# Redesigning a minibinder for a sortase-like acyltransferase

The target is a sortase-like acyltransferase from the Rhizobium/Agrobacterium group.

Target sequence, possibly one domain of the protein: MTQAKWQIREVSVAEMDAFRQIRLEALRCEPQAFASIYGDWLKLPDAEWEARMNIPIFVAFVQDQPVALMALKRLEPPKMMHRATLMMAYVNKSFRGSGLAGELLDAVIHHAQSKRIAQIELGVRADRKQAIRFYKNAGFAEIGKIPQGHEDAGGAFDEILMARRLLLISTVGSSSVFVVCKAQTGGACQTRPIAKK

Starting binder: GDDDFEEFAKLAEKNPDSPEDMERMFRLAKRILRNMRRRLRRLRRASDDGDEDAKEDERELRLDYRDLKNSFEIYFEEKGFEDLAAGLEE

Backbone model:
Amino acid sequence: MTQAKWQIREVSVAEMDAFRQIRLEALRCEPQAFASIYGDWLKLPDAEWEARMNIPIFVAFVQDQPVALMALKRLEPPKMMHRATLMMAYVNKSFRGSGLAGELLDAVIHHAQSKRIAQIELGVRADRKQAIRFYKNAGFAEIGKIPQGHEDAGGAFDEILMARRLLLISTVGSSSVFVVCKAQTGGACQTRPIAKK
Amino acid sequence: GDDDFEEFAKLAEKNPDSPEDMERMFRLAKRILRNMRRRLRRLRRASDDGDEDAKEDERELRLDYRDLKNSFEIYFEEKGFEDLAAGLEE
């Protein structure tokens, strides 16, 4: 079935109103999905919204209206800069099950590869089964659990930690950095880690 | 197979920029991706016949295929050969 056409792009500071709109919608409609609170973000002045756009933010638009977002925050310590956290993930209810979430995640992954990020990580409440299934189908694996990692009015709940390793190919100065693919056999692959060679 | 990927890697190590080298690398990338698509079709058929291991293998290979295709596209784009990157869709 054909759904309304959407366009996905990384938004700039000039598009702050679109980011604000969909971020506030996410916090209002799915408060249990986020550690952030709607009321705290609603009060933010423009300078604080701009400050929060210092990471890549991807938004899906239908006829200039934002309907979904995902953000990617690279880890800052030098030994961890190959890792990033997927955050702020939200899809408007009308577009769930349409394939939009997958396309939005694909855009985030493509960006991560272009910035030489080799691993994407996230946390998700253990009771959010549909989200966990989505990420598993997208190649994320559960790597751990933080007992009672989230608290809200409904009590404490476990947080599932998930990660996905990305394949990268180097184009600069490095003579030996190539990504291993599992293309040759059903389960066997030659691995060349990003930092090796 | 492994020969194609190894040859791609050897050429990439030289950091080439000639159209001839890029075209050779493009042909290698296309062959690698084509081989992966052939494997995906075989795994799909096995999965349809009830092989649960093939079902998981197909999922993993499809994700690797998407990642590798993106990586080849990025490589050619960064070398300034956007036409070749676009040609990997075929």

All structures and binding outcomes here were computed, not measured.

## Step 1: E13→N, D64→W, N70→L

Combining E13→N, D64→W and N70→L made the modelled interaction much weaker. No reliable pose emerged. In the binder's third helix, D64 had rested against the target's L167, and N70 had hydrogen-bonded to its Q113. Leucine's side chain cannot make that bond, and tryptophan may have been too bulky.

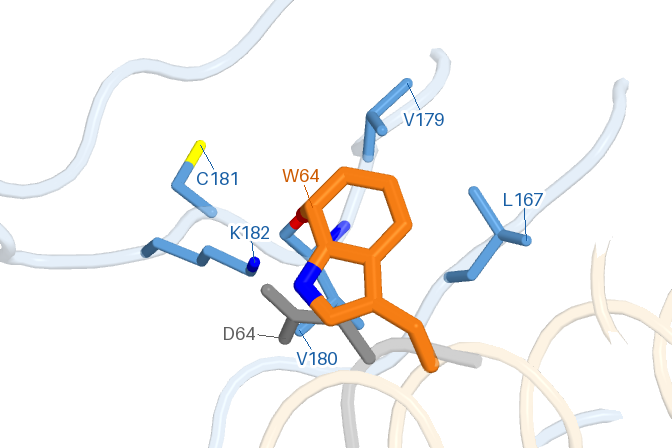
D64→W near L167 and K182, with the old side chain gray, the new one orange and target residues blue. Here and below, any dashes link polar atoms that lie close in one sampled model; the discussion ignores those that don't recur across predictions.

## Step 2: E13→Y, M36→N, L63→N

With E13→Y, M36→N and L63→N, predicted affinity was lower. Only L63 had made a firm contact, against the target's A138, so losing its nonpolar side chain was a plausible cause. The variant's placement was too uncertain to tell.

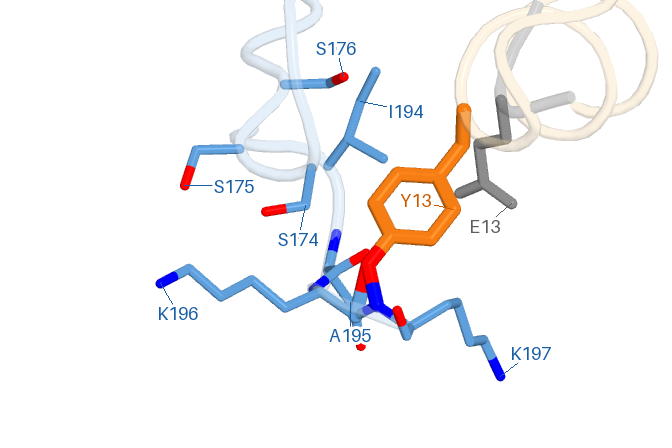
E13→Y near the target's S175, S176 and K196.

## Step 3: A12→F, K14→Q

The calculation favored A12→F with K14→Q, and both were kept. Neither first-helix position had held a steady contact. The binder shifted, and F12 settled against the target's I169, S170 and S176, while Q14 stayed uninvolved. The ring probably reached surface that alanine could not, though it was not tested alone.

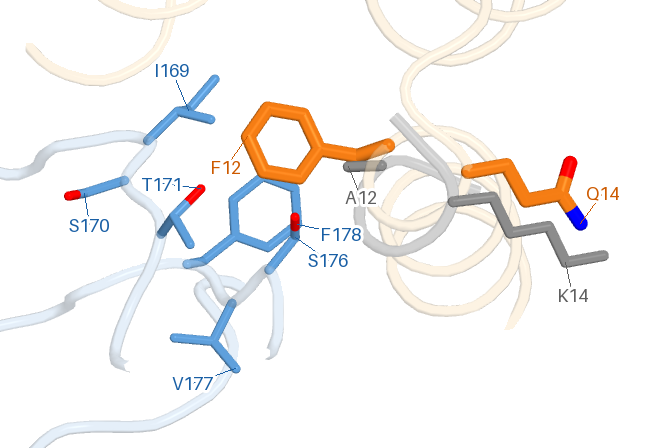
A12→F and K14→Q, with the target's I169, S170 and S176.

## Step 4: A9→L

A9→L left predicted affinity about the same and was not kept. Leucine met the target's I194 in a shifted pose, but binder positions 5, 8 and 9 all lost contact with its F178. The gain and losses may have cancelled.

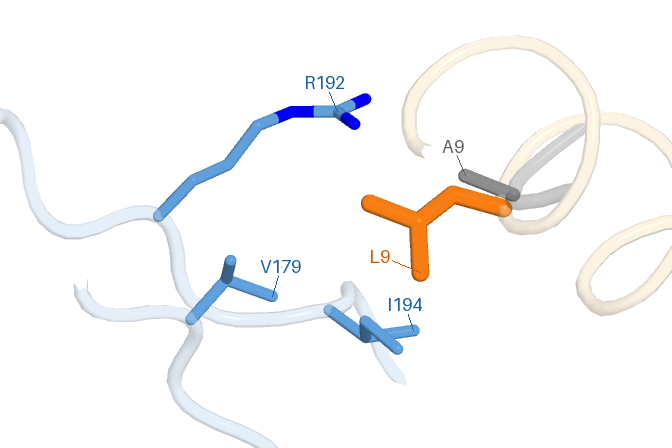
A9→L near the target's V179, R192 and I194.

## Step 5: E60→R, R66→G, L68→Q, E73→L

E60→R, R66→G, L68→Q and E73→L were strongly disfavored by the calculation. No dependable pose remained. E60 and R66 had formed salt bridges with the target's K182 and D106, and L68 had touched its I194. Reversing a charge, removing another and putting flexible glycine in a helix could each have hurt.

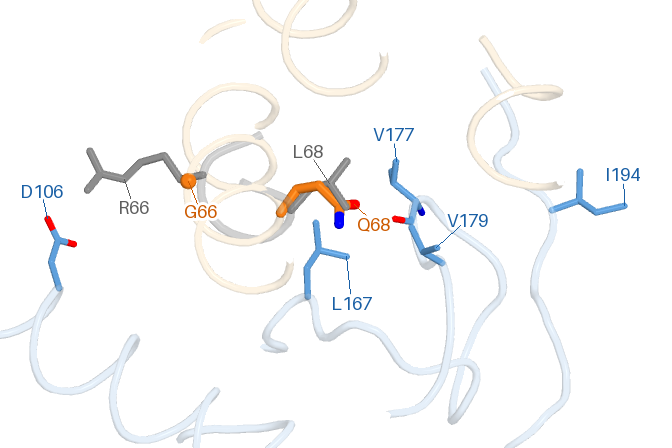
L68→Q and R66→G near the target's D106, L167 and I194.

## Step 6: L63→K, L68→K

After L63→K and L68→K, the modelled interaction was far weaker, with no convincing pose. The leucines had lain against the target's A138 and I194. Lysine probably suited these nonpolar spots poorly, especially with the target's positive R164 and R165 nearby.

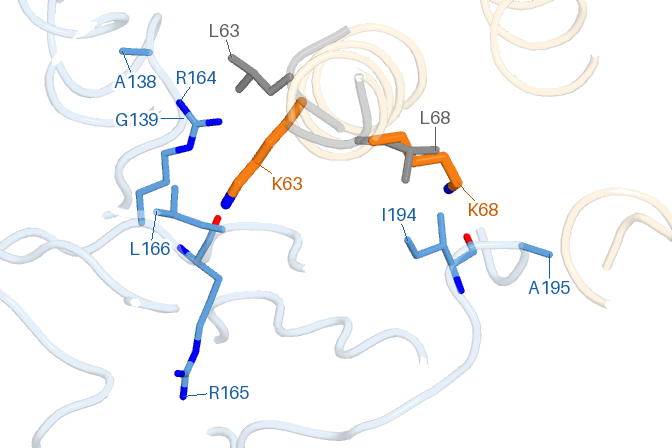
L68→K and L63→K near the target's A138, R164 and I194.

## Step 7: D67→K, E78→A

Predicted affinity fell sharply with D67→K and E78→A. The two acids had paired with the target's R164 and R116, respectively. Both salt bridges became impossible, and lysine may have repelled R164, although the model gave no trustworthy pose to check.

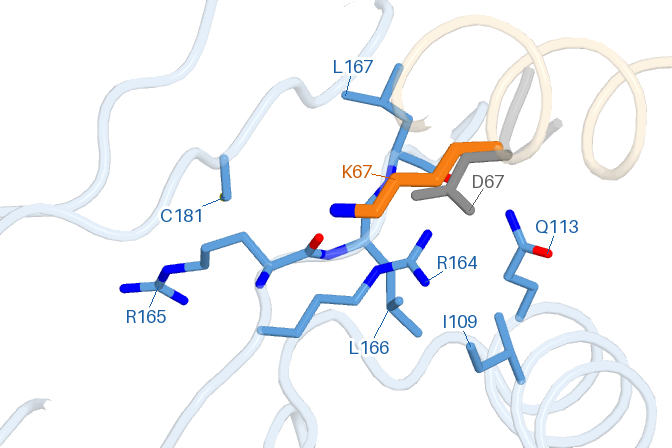
D67→K near the target's Q113, R164 and L167.

## Step 8: F12→Q, E13→Y, N70→S

F12→Q, E13→Y and N70→S also weakened the modelled interaction greatly, leaving the pose unresolved. The ring that had covered the target's I169 was gone, and serine may have been too short to replace N70's hydrogen bond to the target's Q113.

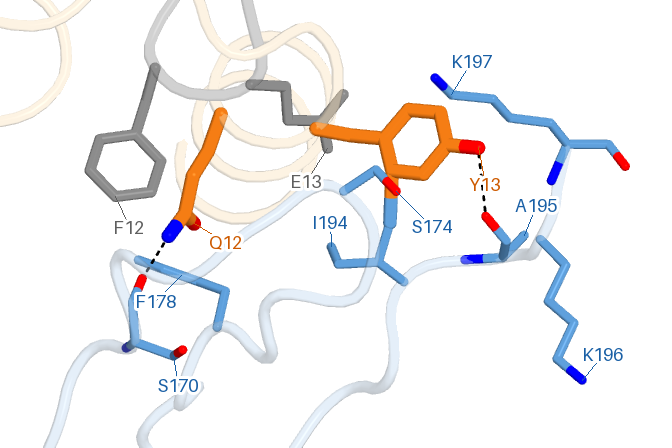
F12→Q and E13→Y near the target's S170, F178 and K196.

## Step 9: S71→V

S71→V raised predicted affinity and became part of the best design so far. Serine in the third helix had hydrogen-bonded to the target's Q113 and L167 backbone. Valine gave up those bonds and nestled against L167, L168 and I169. This lone mutation suggested that covering the hydrophobic patch was worth more than the polar contacts.

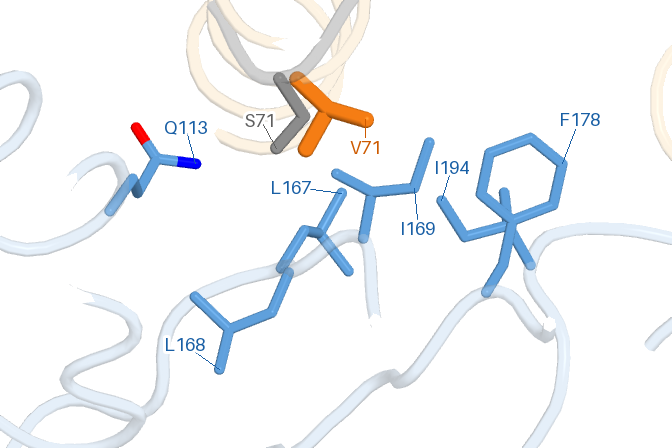
S71→V beside the target's Q113, L167, L168 and I169.

## Step 10: F12→Y, E13→A, D64→A, L68→H

F12→Y, E13→A, D64→A and L68→H made little difference to predicted affinity and were dropped. In a shifted pose, Y12 kept a ring on the target's I169, and H68 leaned on its L167. Position 64 lost a salt bridge to the target's K182, which therefore seemed dispensable.

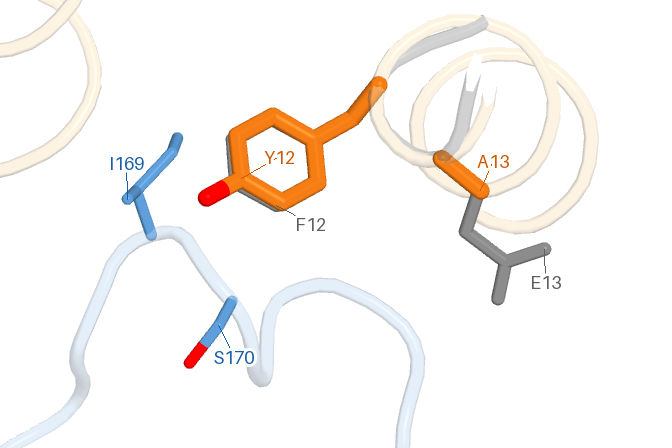
F12→Y and E13→A, with the target's I169 and S170.

## Step 11: A9→L, E13→K, E78→Q

The calculation was indifferent to A9→L, E13→K and E78→Q, so the best design so far stood. L9 touched the target's F178, as alanine had, and K13 only grazed the surface. Q78 lost the salt bridge to the target's R116, hinting that D67→K had been the costlier change in step 7.

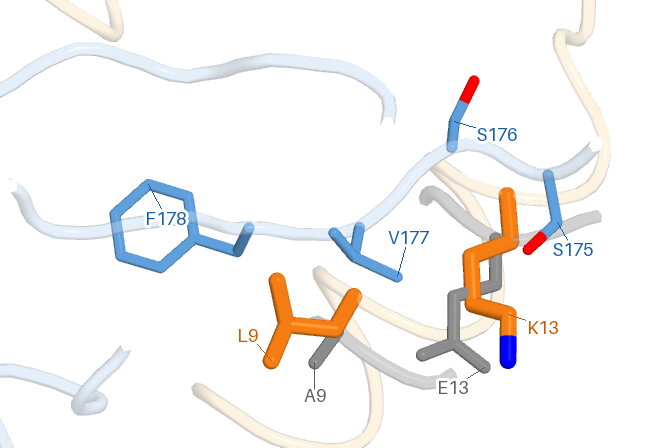
E13→K and A9→L near the target's S176, V177 and F178.

## Step 12: E13→A

On its own, E13→A barely moved predicted affinity and was not adopted. Both side chains merely brushed the target's S176, so the charge apparently contributed little.

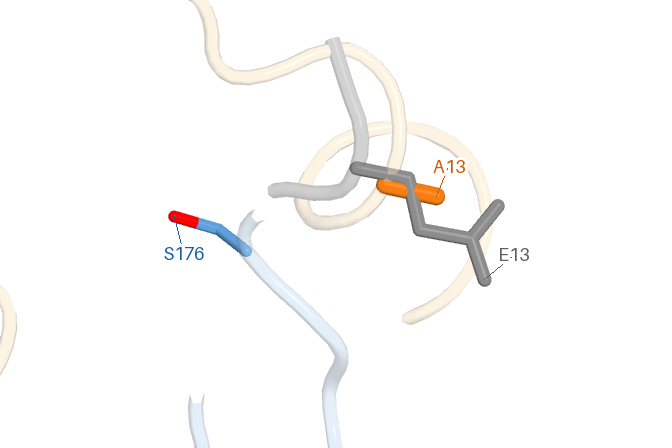
E13→A beside the target's S176.

## Step 13: D17→T, L63→I, D64→L, D67→E

The modelled interaction grew stronger with D17→T, L63→I, D64→L and D67→E, and all were carried forward. As the pose shifted, E67 kept the salt bridge to the target's R164, reached L166 and restored a hydrogen bond to the L167 backbone. I63 stayed on the target's A138, L64 traded the K182 salt bridge for a light touch on L167, and T17, in a loop, made no steady contact. Glutamate's extra length may have helped, but no variant isolated it.

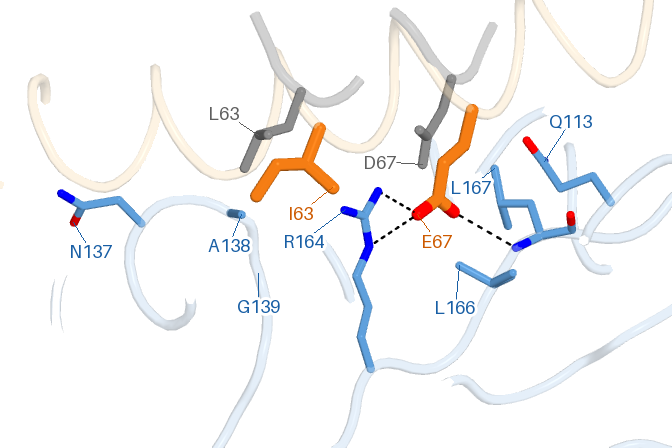
D67→E and L63→I with the target's A138, R164, L166 and L167.

## Step 14: A9→L, E13→A, Y75→H

A9→L, E13→A and Y75→H together gave higher predicted affinity and were retained. The binder moved again, bringing previously idle positions into contact: L9 with the target's I169, V179 and I194, and A13 with its K196. H75 gave up tyrosine's contact with I169. A9→L and E13→A had each been neutral alone, so any benefit from them probably depended on the surrounding mutations.

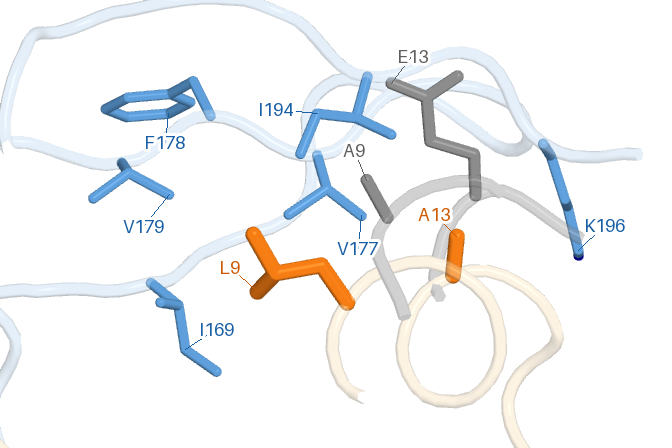
A9→L and E13→A near the target's I169, V179, I194 and K196.

## Step 15: K55→A

K55→A had no clear effect on predicted affinity and was set aside. This third-helix position made no steady target contact with either side chain.

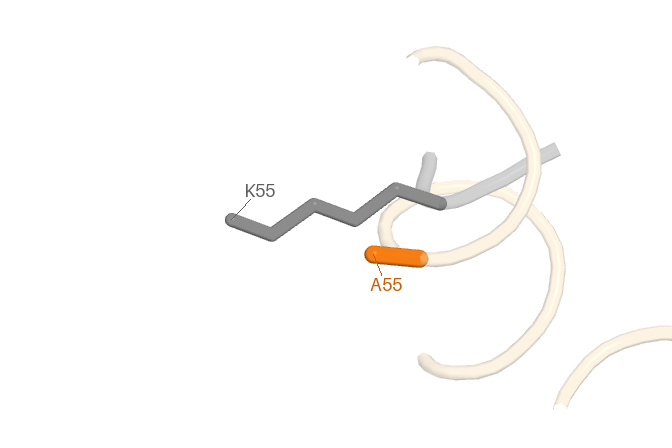
K55→A, with no target residue close enough to draw.

## Step 16: F8→W, K55→A

Pairing F8→W with K55→A left the modelled interaction much as before, and neither was kept. Tryptophan pressed on the target's I169, which phenylalanine had only skimmed. The binder's L9 and L64 lost contact with the target's V179 and C189, perhaps offsetting that gain.

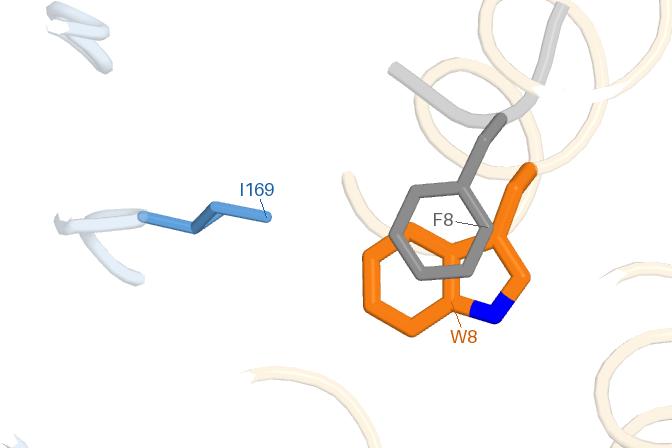
F8→W beside the target's I169.

## Step 17: Q14→N, E67→K, L68→K

The calculation heavily disfavored Q14→N, E67→K and L68→K, and found no credible pose. Q14 had made no steady contact, but E67 had bridged the target's R164 and K182, and L68 had rested on its L167. As in steps 6 and 7, the likely problem was positive charge beside a basic and hydrophobic surface.

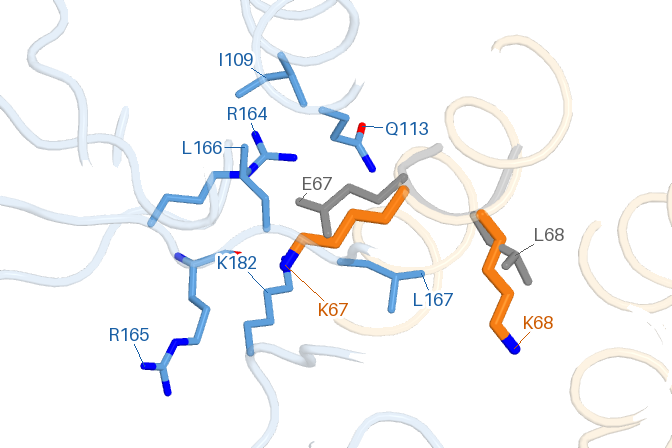
E67→K and L68→K near the target's R164, L167 and K182.

## Step 18: G1→S

With G1→S, predicted affinity was essentially unchanged, and glycine stayed. Neither residue engaged the target from the binder's N-terminus, though some first-helix contacts rearranged.

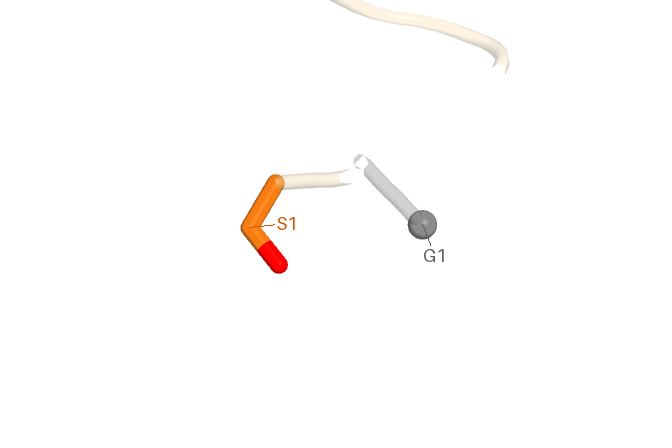
G1→S, with no target residue within drawing range.

## What this target wants from a binder

The best design overall came from step 14, with a confidently modelled interface and far higher predicted affinity than the start.

Final binder: GDDDFEEFLKLFAQNPTSPEDMERMFRLAKRILRNMRRRLRRLRRASDDGDEDAKEDERELRILYRELKNVFEIHFEEKGFEDLAAGLEE

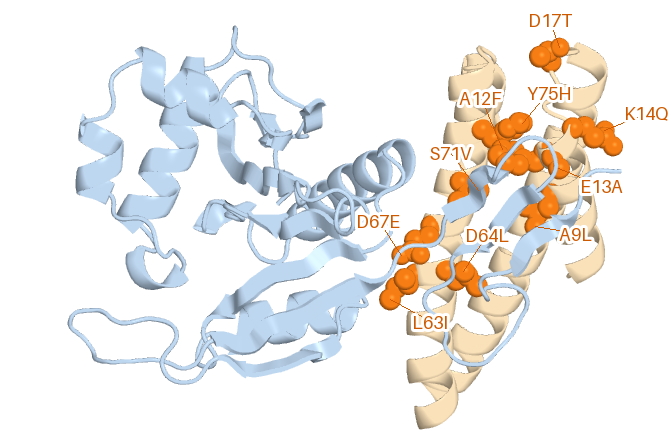
The final complex, with the target pale blue, the binder pale orange and side chains that differ from the start as orange spheres.

The predictions favor nonpolar cover for the target's patch around L167, I169, V179 and I194. The binder supplied it with L9, an aromatic ring at 12, L68 and V71, the only gain traced to a single mutation. Nearby, leucine or isoleucine at 63 suited the target's A138.

They also favor an acid at binder position 67, facing the target's R164 and K182. Binder N70 and I74 met the target helix around Q113, and N70 appears worth keeping, though it was never changed alone. The salt bridge from the binder's E78 seemed optional, the one from E6 to the target's R192 was never directly tested, and positions 1 and 55 offered nothing.

The main thing to avoid is lysine at binder positions 63, 67 or 68. Every variant carrying one was strongly disfavored by the calculation, although each had other mutations too.